# Fitting an antibody to a charged, helical site on DNA polymerase II

A protein surface that mixes acidic and basic side chains with a few hydrophobic ones poses a problem of placement. Charged groups give up water on binding, so each needs a suitable partner within reach. Here that surface is a largely helical site on a sequence from Serratia DNA polymerase II, and the binder is an antibody Fv.

Target sequence: MSFNLANKTKEEMDKIYVDKEAAGVAFKERYYQPVIAEQVAASQPPHLQDYFFERLKVHRAYSKTLGRIAPPQEERK

Starting antibody: VH: QVQLKESGPGLVAPSQSLSITCTVSGFSLTSYRVNWIRQPPGKGLEWLGMIRAGGTTRYNSALKSRLSITKDNSKSQVFLKMNSLQTDDTARYYCARGGSPMQGDKAFDYWGQGTLVTVSA VL: DIQMTQTTSSLSASLGDRVTISCRASHDIDDDLNWYQQKPDGTLKLLIYYADDLESGVPSRFSGSGSGTDYSLTISNLEQEDVATYFCQQSYSSQLTFGGGTKLEIK

Structure prediction before any mutation:
Amino acid sequence: MSFNLANKTKEEMDKIYVDKEAAGVAFKERYYQPVIAEQVAASQPPHLQDYFFERLKVHRAYSKTLGRIAPPQEERK
Amino acid sequence: QVQLKESGPGLVAPSQSLSITCTVSGFSLTSYRVNWIRQPPGKGLEWLGMIRAGGTTRYNSALKSRLSITKDNSKSQVFLKMNSLQTDDTARYYCARGGSPMQGDKAFDYWGQGTLVTVSA
Amino acid sequence: DIQMTQTTSSLSASLGDRVTISCRASHDIDDDLNWYQQKPDGTLKLLIYYADDLESGVPSRFSGSGSGTDYSLTISNLEQEDVATYFCQQSYSSQLTFGGGTKLEIK
Repeated sequence: MSFNLANKTKEEMDKIYVDKEAAGVAFKERYYQPVIAEQVAASQPPHLQDYFFERLKVHRAYSKTLGRIAPPQEERK
Repeated sequence: QVQLKESGPGLVAPSQSLSITCTVSGFSLTSYRVNWIRQPPGKGLEWLGMIRAGGTTRYNSALKSRLSITKDNSKSQVFLKMNSLQTDDTARYYCARGGSPMQGDKAFDYWGQGTLVTVSA
Repeated sequence: DIQMTQTTSSLSASLGDRVTISCRASHDIDDDLNWYQQKPDGTLKLLIYYADDLESGVPSRFSGSGSGTDYSLTISNLEQEDVATYFCQQSYSSQLTFGGGTKLEIK
């Protein structure tokens, strides 16, 4: 019983970390900072690499929306 | 120059295994994923699977039991193995690189020329 | 699995024409759609990714549009080099699938 709860808690913490790493990749891509998504993914737990790319897709989609709507107008040229 | 090139056996008998090598240049297998796609003569494209930079794999669920994708990063080679071939596995087999960061990881931005594999008695 | 449908398998047009090739997904794919060109010799090239983003080096006469389940590739000012088969492909699912292809010919 406690093993299941302990595993869930660790898994939940690992997913939060992986999600933050995916967000960091999308952020760096949007601001043209050096990053290689596949290398960041390779450093994640193997069983969470699919999850990393699922989250990266979400963060990239959000970044693309901001790029079309926000950054050129916010930066004032 | 990003390039991919498939090298395969050409002709294979039914029930035997297929092995194809994709040799890449102009990029590192530690930075990009590689996909395998096939096209039967006169027909469309079918995704077979891919191997990520970190070495994890995904396969077309309809073919998963017959497929194995591996790689050797130091030789810049990706390997496709398919077991229990039948005549409807006759196709041109391609390897393709996963996309750059801005394209998403599932677009195929560079393709090999493809190699024809004929499965015939 | 997400089925991709290109109902037009073959299309004939004249030089200078504007042509539109359609692709329909069985499920909403949230703009995760790519377009490829396959020349008669079998070589493949990425044209459009994420529904409407033009790949580097692709002529601007190519454009993508659509959302949800319905997507289109438009070729304006058709040139002889555009003779090819065009495939859509969804990348929304981990099971990647292609449309059946649309063969474009010059009459």

Every structure and binding change described here is a computational prediction, not an experimental observation. Residues are numbered sequentially along each chain, not by an antibody convention, and binder residues are labelled VH or VL.

At the start, VH R33 forms a salt bridge with target E38, VH R52 and VH R58 with target D50, and VL D32 with target K57. Each trial mutates the parent sequence, meaning the best design so far, and is compared with it.

## Trial 1: VH R33E and VL Y50F

Against the parent sequence, VH R33E with VL Y50F is predicted to leave a poorer binder. VH R33 in CDR-H1 pairs with target E38, while VL Y50 in CDR-L2 only grazes target K64. The variant has no reliable pose. Repulsion between the new glutamate and target E38 is a plausible cause, but the mutations are not separated here. Neither is kept.

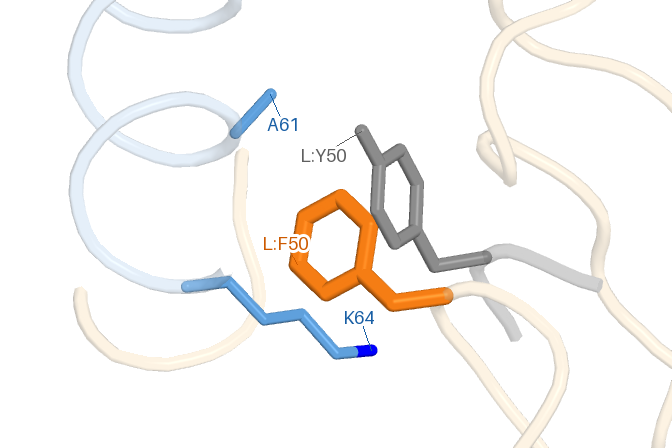
VL Y50F is shown near target A61 and K64, with the old side chain gray, the new one orange and target residues blue. Throughout, dashed lines are the polar contacts of just the one model drawn; the text follows the consensus of the predictions, so the two can differ.

## Trial 2: VH R33S and VH D105A

The variant with VH R33S and VH D105A behaves in the model as a compromised binder. Serine cannot make the salt bridge to target E38, and alanine shortens a CDR-H3 side chain that rests against target F53. Either loss could explain why the complex cannot be placed with confidence, and both mutations are dropped.

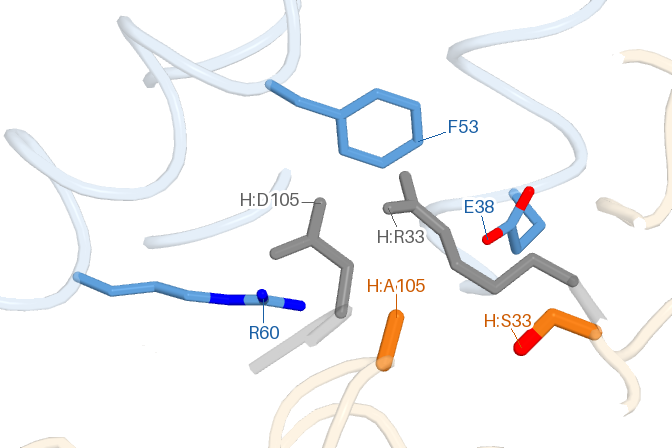
VH R33S and VH D105A are shown with target E38, F53 and R60.

## Trial 3: VH S31T and VH R33G

Given VH S31T and VH R33G, predicted binding drops. In the parent sequence, VH S31 hydrogen-bonds to target Q39. Threonine retains a hydroxyl, whereas glycine removes the whole side chain facing target E38. No dependable pose emerges, and the pair is discarded. Each variant so far loses VH R33, which suggests that it matters, though each also carries another mutation.

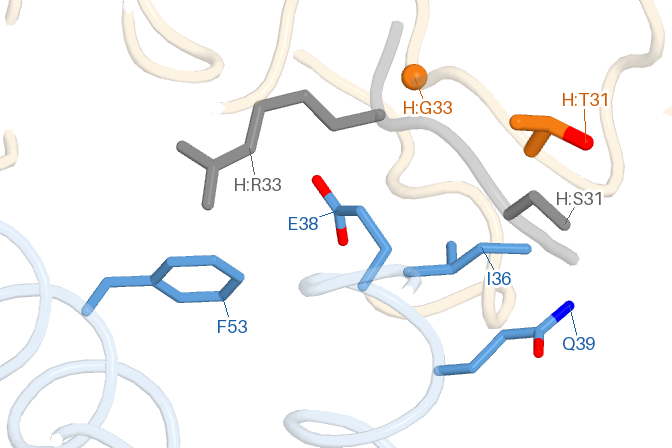
VH S31T and VH R33G are shown with target I36, E38, Q39 and F53.

## Trial 4: VH T30K

VH T30K is predicted to leave binding essentially unchanged. Threonine and lysine alike only brush target Q39 from CDR-H1, so the added charge apparently finds no partner. Elsewhere, VH R52 loses its packing against target D50. The parent sequence stays.

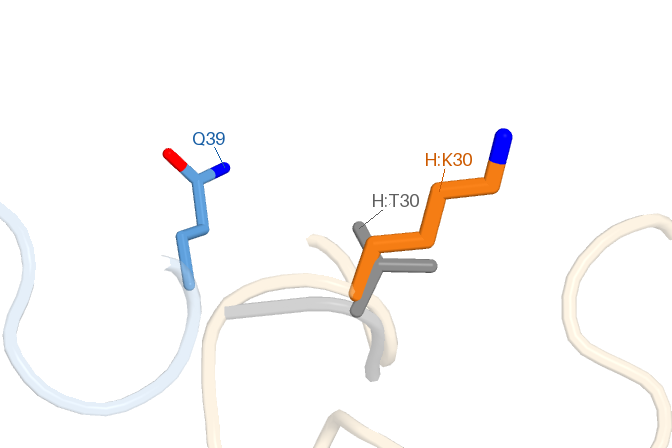
VH T30K is shown beside target Q39.

## Trial 5: VH T56L

Variant VH T56L is modelled as about equivalent to the parent sequence. In CDR-H2, threonine lies against target P46 and Q49 and hydrogen-bonds to the latter. Leucine keeps the packing but cannot make that bond. VH S31 gains contact with target I36, while VH R52 loses packing with target D50. These changes may roughly cancel, and threonine is retained.

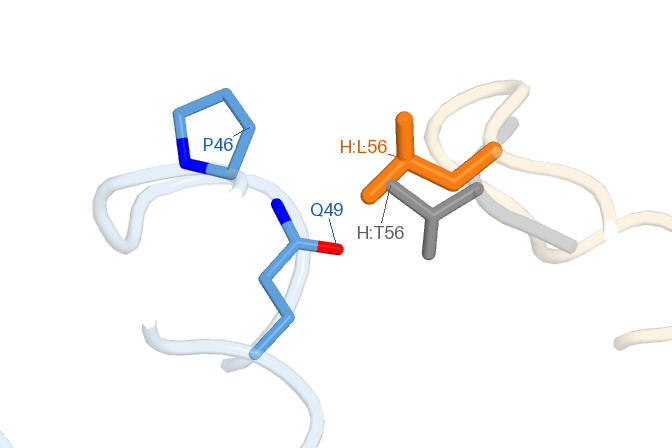
VH T56L is shown with target P46 and Q49.

## Trial 6: VH R52D

With VH R52D, computed binding falls. The CDR-H2 arginine forms a salt bridge with target D50 and lies against target F53. Aspartate is much shorter and brings a negative charge toward an acid, which probably explains the lack of a trustworthy pose. It is not kept.

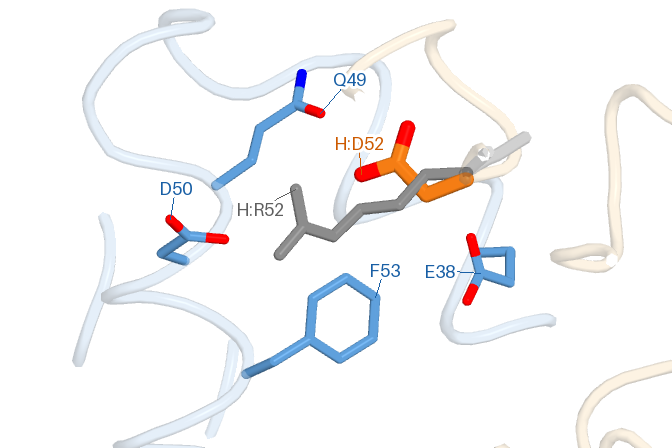
VH R52D, laid onto the parent sequence's pose, is shown with target E38, Q49, D50 and F53.

## Trial 7: VH G98T and VL D53K

Together, VH G98T and VL D53K are predicted to leave a binder much like the parent sequence. Neither position, in CDR-H3 and CDR-L2 respectively, holds a steady target contact before or after. VH P101 gains packing with target I36, while VH R52 loses it with target D50 and VH D105 with target F53. Neither mutation is carried forward.

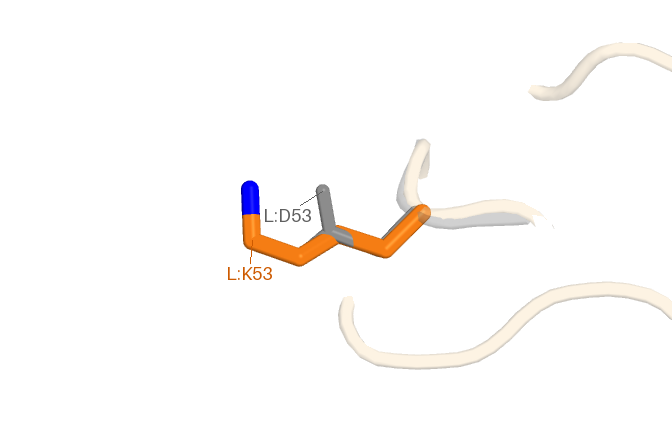
VL D53K is shown with the old binder laid onto the new pose and no target residue close enough to draw.

## Trial 8: VH R52Y and VL S91G

The variant with VH R52Y and VL S91G behaves in the model as an improved binder. Tyrosine replaces the salt bridge to target D50 with a hydrogen bond and still lies against target F53. An aromatic ring bearing a hydroxyl plausibly suits both neighbours. In CDR-L3, glycine gives up the serine's slight touch on target K57.

Nearby, VH T30 gains a backbone hydrogen bond to target Q39, VH S31 trades its bond to that residue for packing with target I36, and VL Y92 loses its backbone bond to target K57. Neither mutation can take sole credit, and both enter the parent sequence.

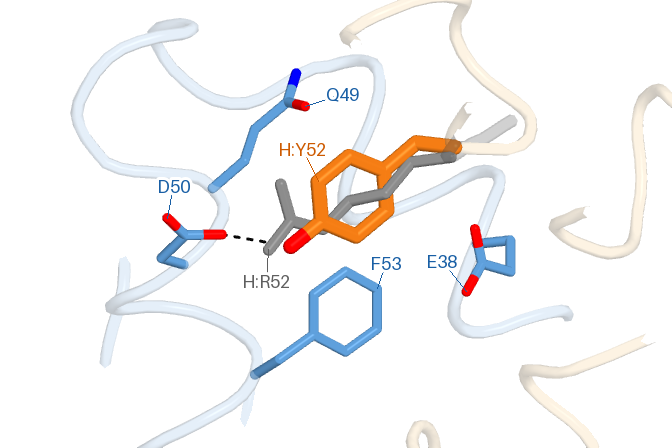
VH R52Y is shown with target E38, Q49, D50 and F53.

## Trial 9: VH Y52V

Given VH Y52V, predicted binding drops sharply, and the model cannot settle on a pose. Valine has no hydroxyl for target D50 and little reach toward target F53. Taken with arginine and aspartate, this suggests that the position needs a large side chain able to donate a hydrogen bond. Tyrosine stays.

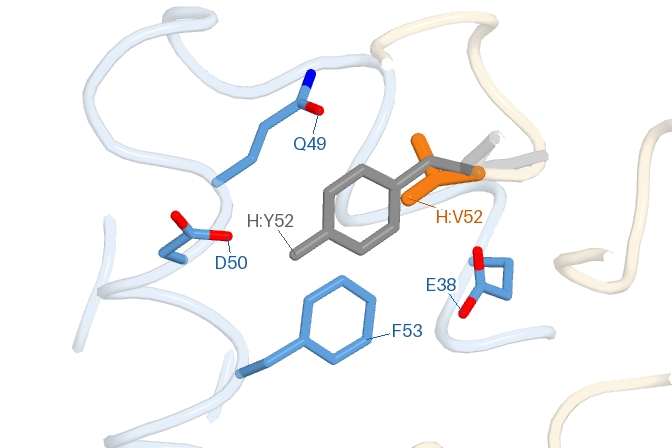
VH Y52V, laid onto the parent sequence's pose, is shown with target E38, Q49, D50 and F53.

## Trial 10: VH A53S

Against the parent sequence, VH A53S is predicted to leave a far poorer binder. This CDR-H2 alanine sits against target E38 and hydrogen-bonds to it through the backbone. Serine adds only a hydroxyl, yet the pose becomes unreliable. The site may be too tight for it, although the contacts alone do not establish this. Alanine is retained.

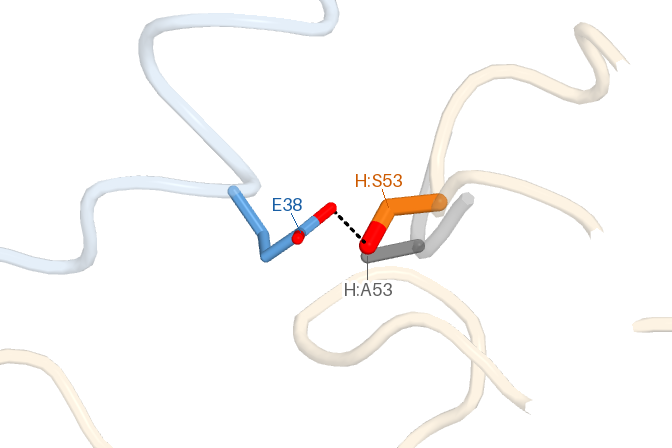
VH A53S is shown beside target E38.

## Trial 11: VH R58K

Variant VH R58K is modelled as a weaker binder. Like the CDR-H2 arginine, lysine packs and forms a salt bridge with target D50, so the local contacts do not explain the decline. In CDR-H1, VH S31 regains its bond to target Q39 but loses target I36, and VH T30 loses its backbone bond to target Q39. Arginine's broad guanidinium group may hold the interface in a better position, and it stays.

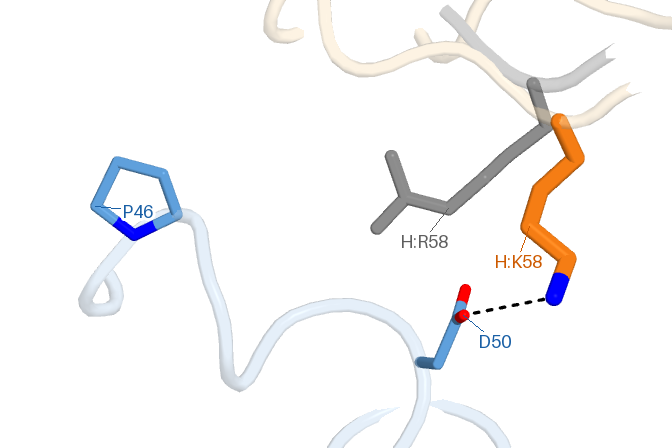
VH R58K is shown with target P46 and D50.

## Trial 12: VL Y92D

With VL Y92D, predicted binding rises. The CDR-L3 tyrosine by now makes only glancing contact with target K57, whereas aspartate forms a salt bridge with it. Giving this lysine an acidic partner alongside VL D32 is the likely benefit. The mutation joins the parent sequence.

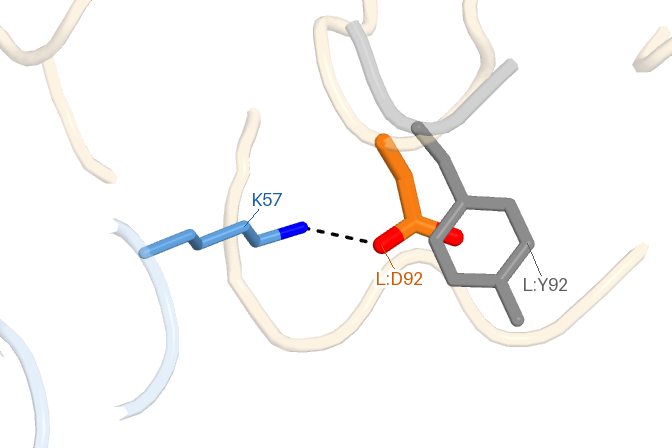
VL Y92D is shown beside target K57.

## Trial 13: VH D105E

VH D105E is predicted to leave a far better binder than the parent sequence. Glutamate keeps the aspartate's contact with target F53 and adds a salt bridge to target R60. The charge is the same, so the extra methylene probably supplies the necessary reach. VH Y52 also gains packing with target Q49, and VH R58 a hydrogen bond to the backbone of target P46. The mutation is carried forward.

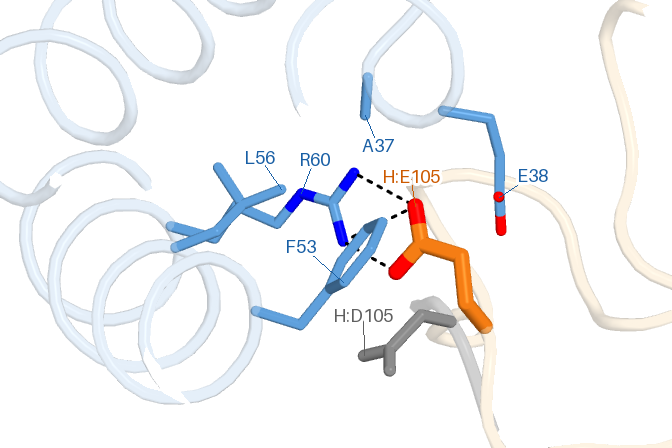
VH D105E is shown with target A37, E38, F53, L56 and R60.

## Trial 14: VH S31M

Variant VH S31M behaves in the model much like the parent sequence. Serine now only skims target I36, E38 and Q39, while methionine settles against target I36. This hydrophobic contact seems to add little, perhaps because it lies at the rim of the interface. Serine is retained.

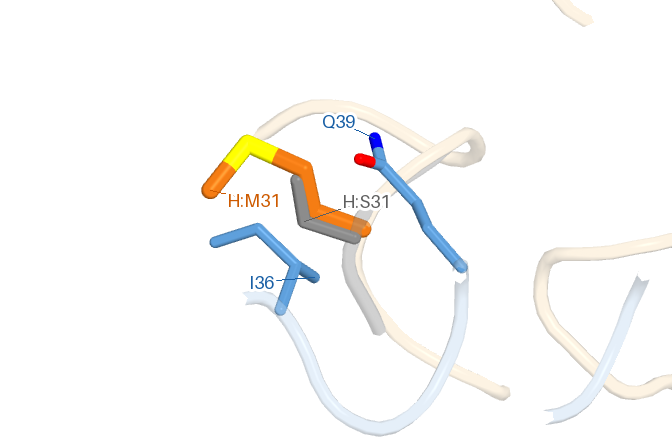
VH S31M is shown with target I36 and Q39.

## Trial 15: VH R33E

Given VH R33E alone, computed binding drops steeply, with no credible pose. The mutation removes the packing and salt bridge with target E38 and sets one acid opposite another. This isolates the importance of VH R33, which the early paired mutations could only suggest. Arginine stays.

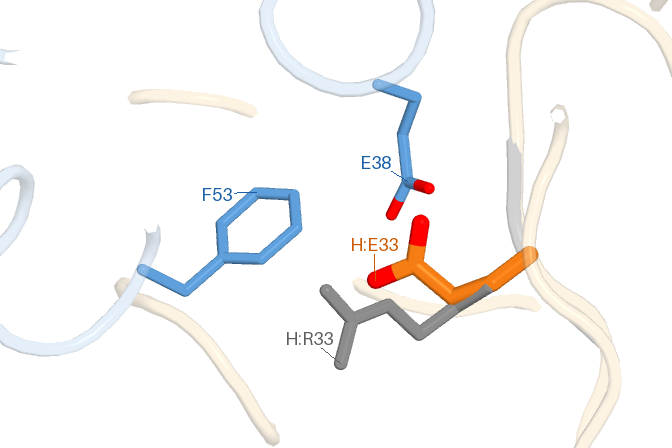
VH R33E, laid onto the parent sequence's pose, is shown with target E38 and F53.

## Trial 16: VH P101K

VH P101K is predicted to leave binding about where it is. Both proline and lysine lie against target E29 from CDR-H3, but lysine forms no salt bridge, a reminder that neighbouring opposite charges need not pair. VH R33 gains contact with target F53 without evident benefit. Proline is retained.

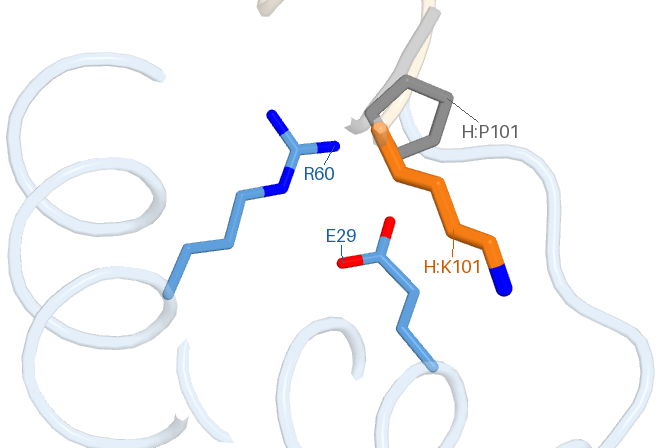
VH P101K is shown with target E29 and R60.

## Trial 17: VH S31K and VH G54M

The variant with VH S31K and VH G54M is modelled as a severely compromised binder. In the parent sequence, VH S31 lightly touches target I36, E38 and Q39, and VH G54 in CDR-H2 grazes target A42. The variant's pose is uncertain. Since VH position 31 tolerates methionine, crowding at the glycine is plausible, but the lysine's charge could also be responsible. Neither is kept.

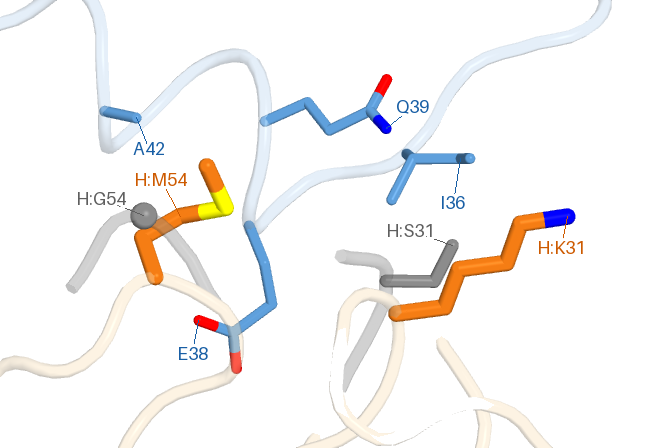
VH S31K and VH G54M are shown with target I36, E38, Q39 and A42.

## The resulting design

The best design comes from trial 13 and carries VH R52Y, VH D105E, VL S91G and VL Y92D. It is predicted to bind far better than the starting antibody, with a confidently modelled interface.

Final antibody: VH: QVQLKESGPGLVAPSQSLSITCTVSGFSLTSYRVNWIRQPPGKGLEWLGMIYAGGTTRYNSALKSRLSITKDNSKSQVFLKMNSLQTDDTARYYCARGGSPMQGEKAFDYWGQGTLVTVSA VL: DIQMTQTTSSLSASLGDRVTISCRASHDIDDDLNWYQQKPDGTLKLLIYYADDLESGVPSRFSGSGSGTDYSLTISNLEQEDVATYFCQQGDSSQLTFGGGTKLEIK

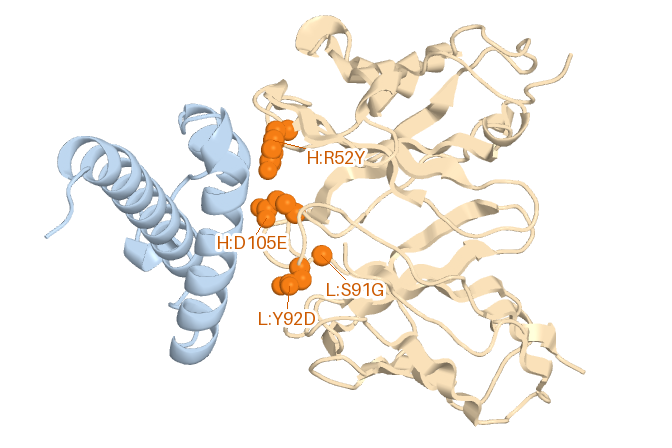
The whole final complex is shown with the target pale blue, the binder pale orange and side chains that differ from the start as orange spheres.

## What this target wants from a binder

Around target E38, the predictions favor arginine at VH 33 and the small alanine at VH 53. Around target D50 and F53, they favor arginine over lysine at VH 58 and a large hydrogen-bond donor at VH 52, where the best design has tyrosine, gained together with VL S91G.

The target's basic residues call for acids that can reach them: glutamate at VH 105 for target R60, and aspartate at VL 92, alongside VL D32, for target K57. VL D53 also pairs with target K64 in the final model, though its contribution is not isolated.

The predictions disfavor an acid at VH 33, aspartate or valine at VH 52, serine at VH 53, and the combination of VH S31K and VH G54M. The single mutations tried at VH 30, 31, 56 and 101 change predicted binding little. Overall, the model favors preserving the contacts around target E38 and D50 while adding well-placed acids opposite target K57 and R60.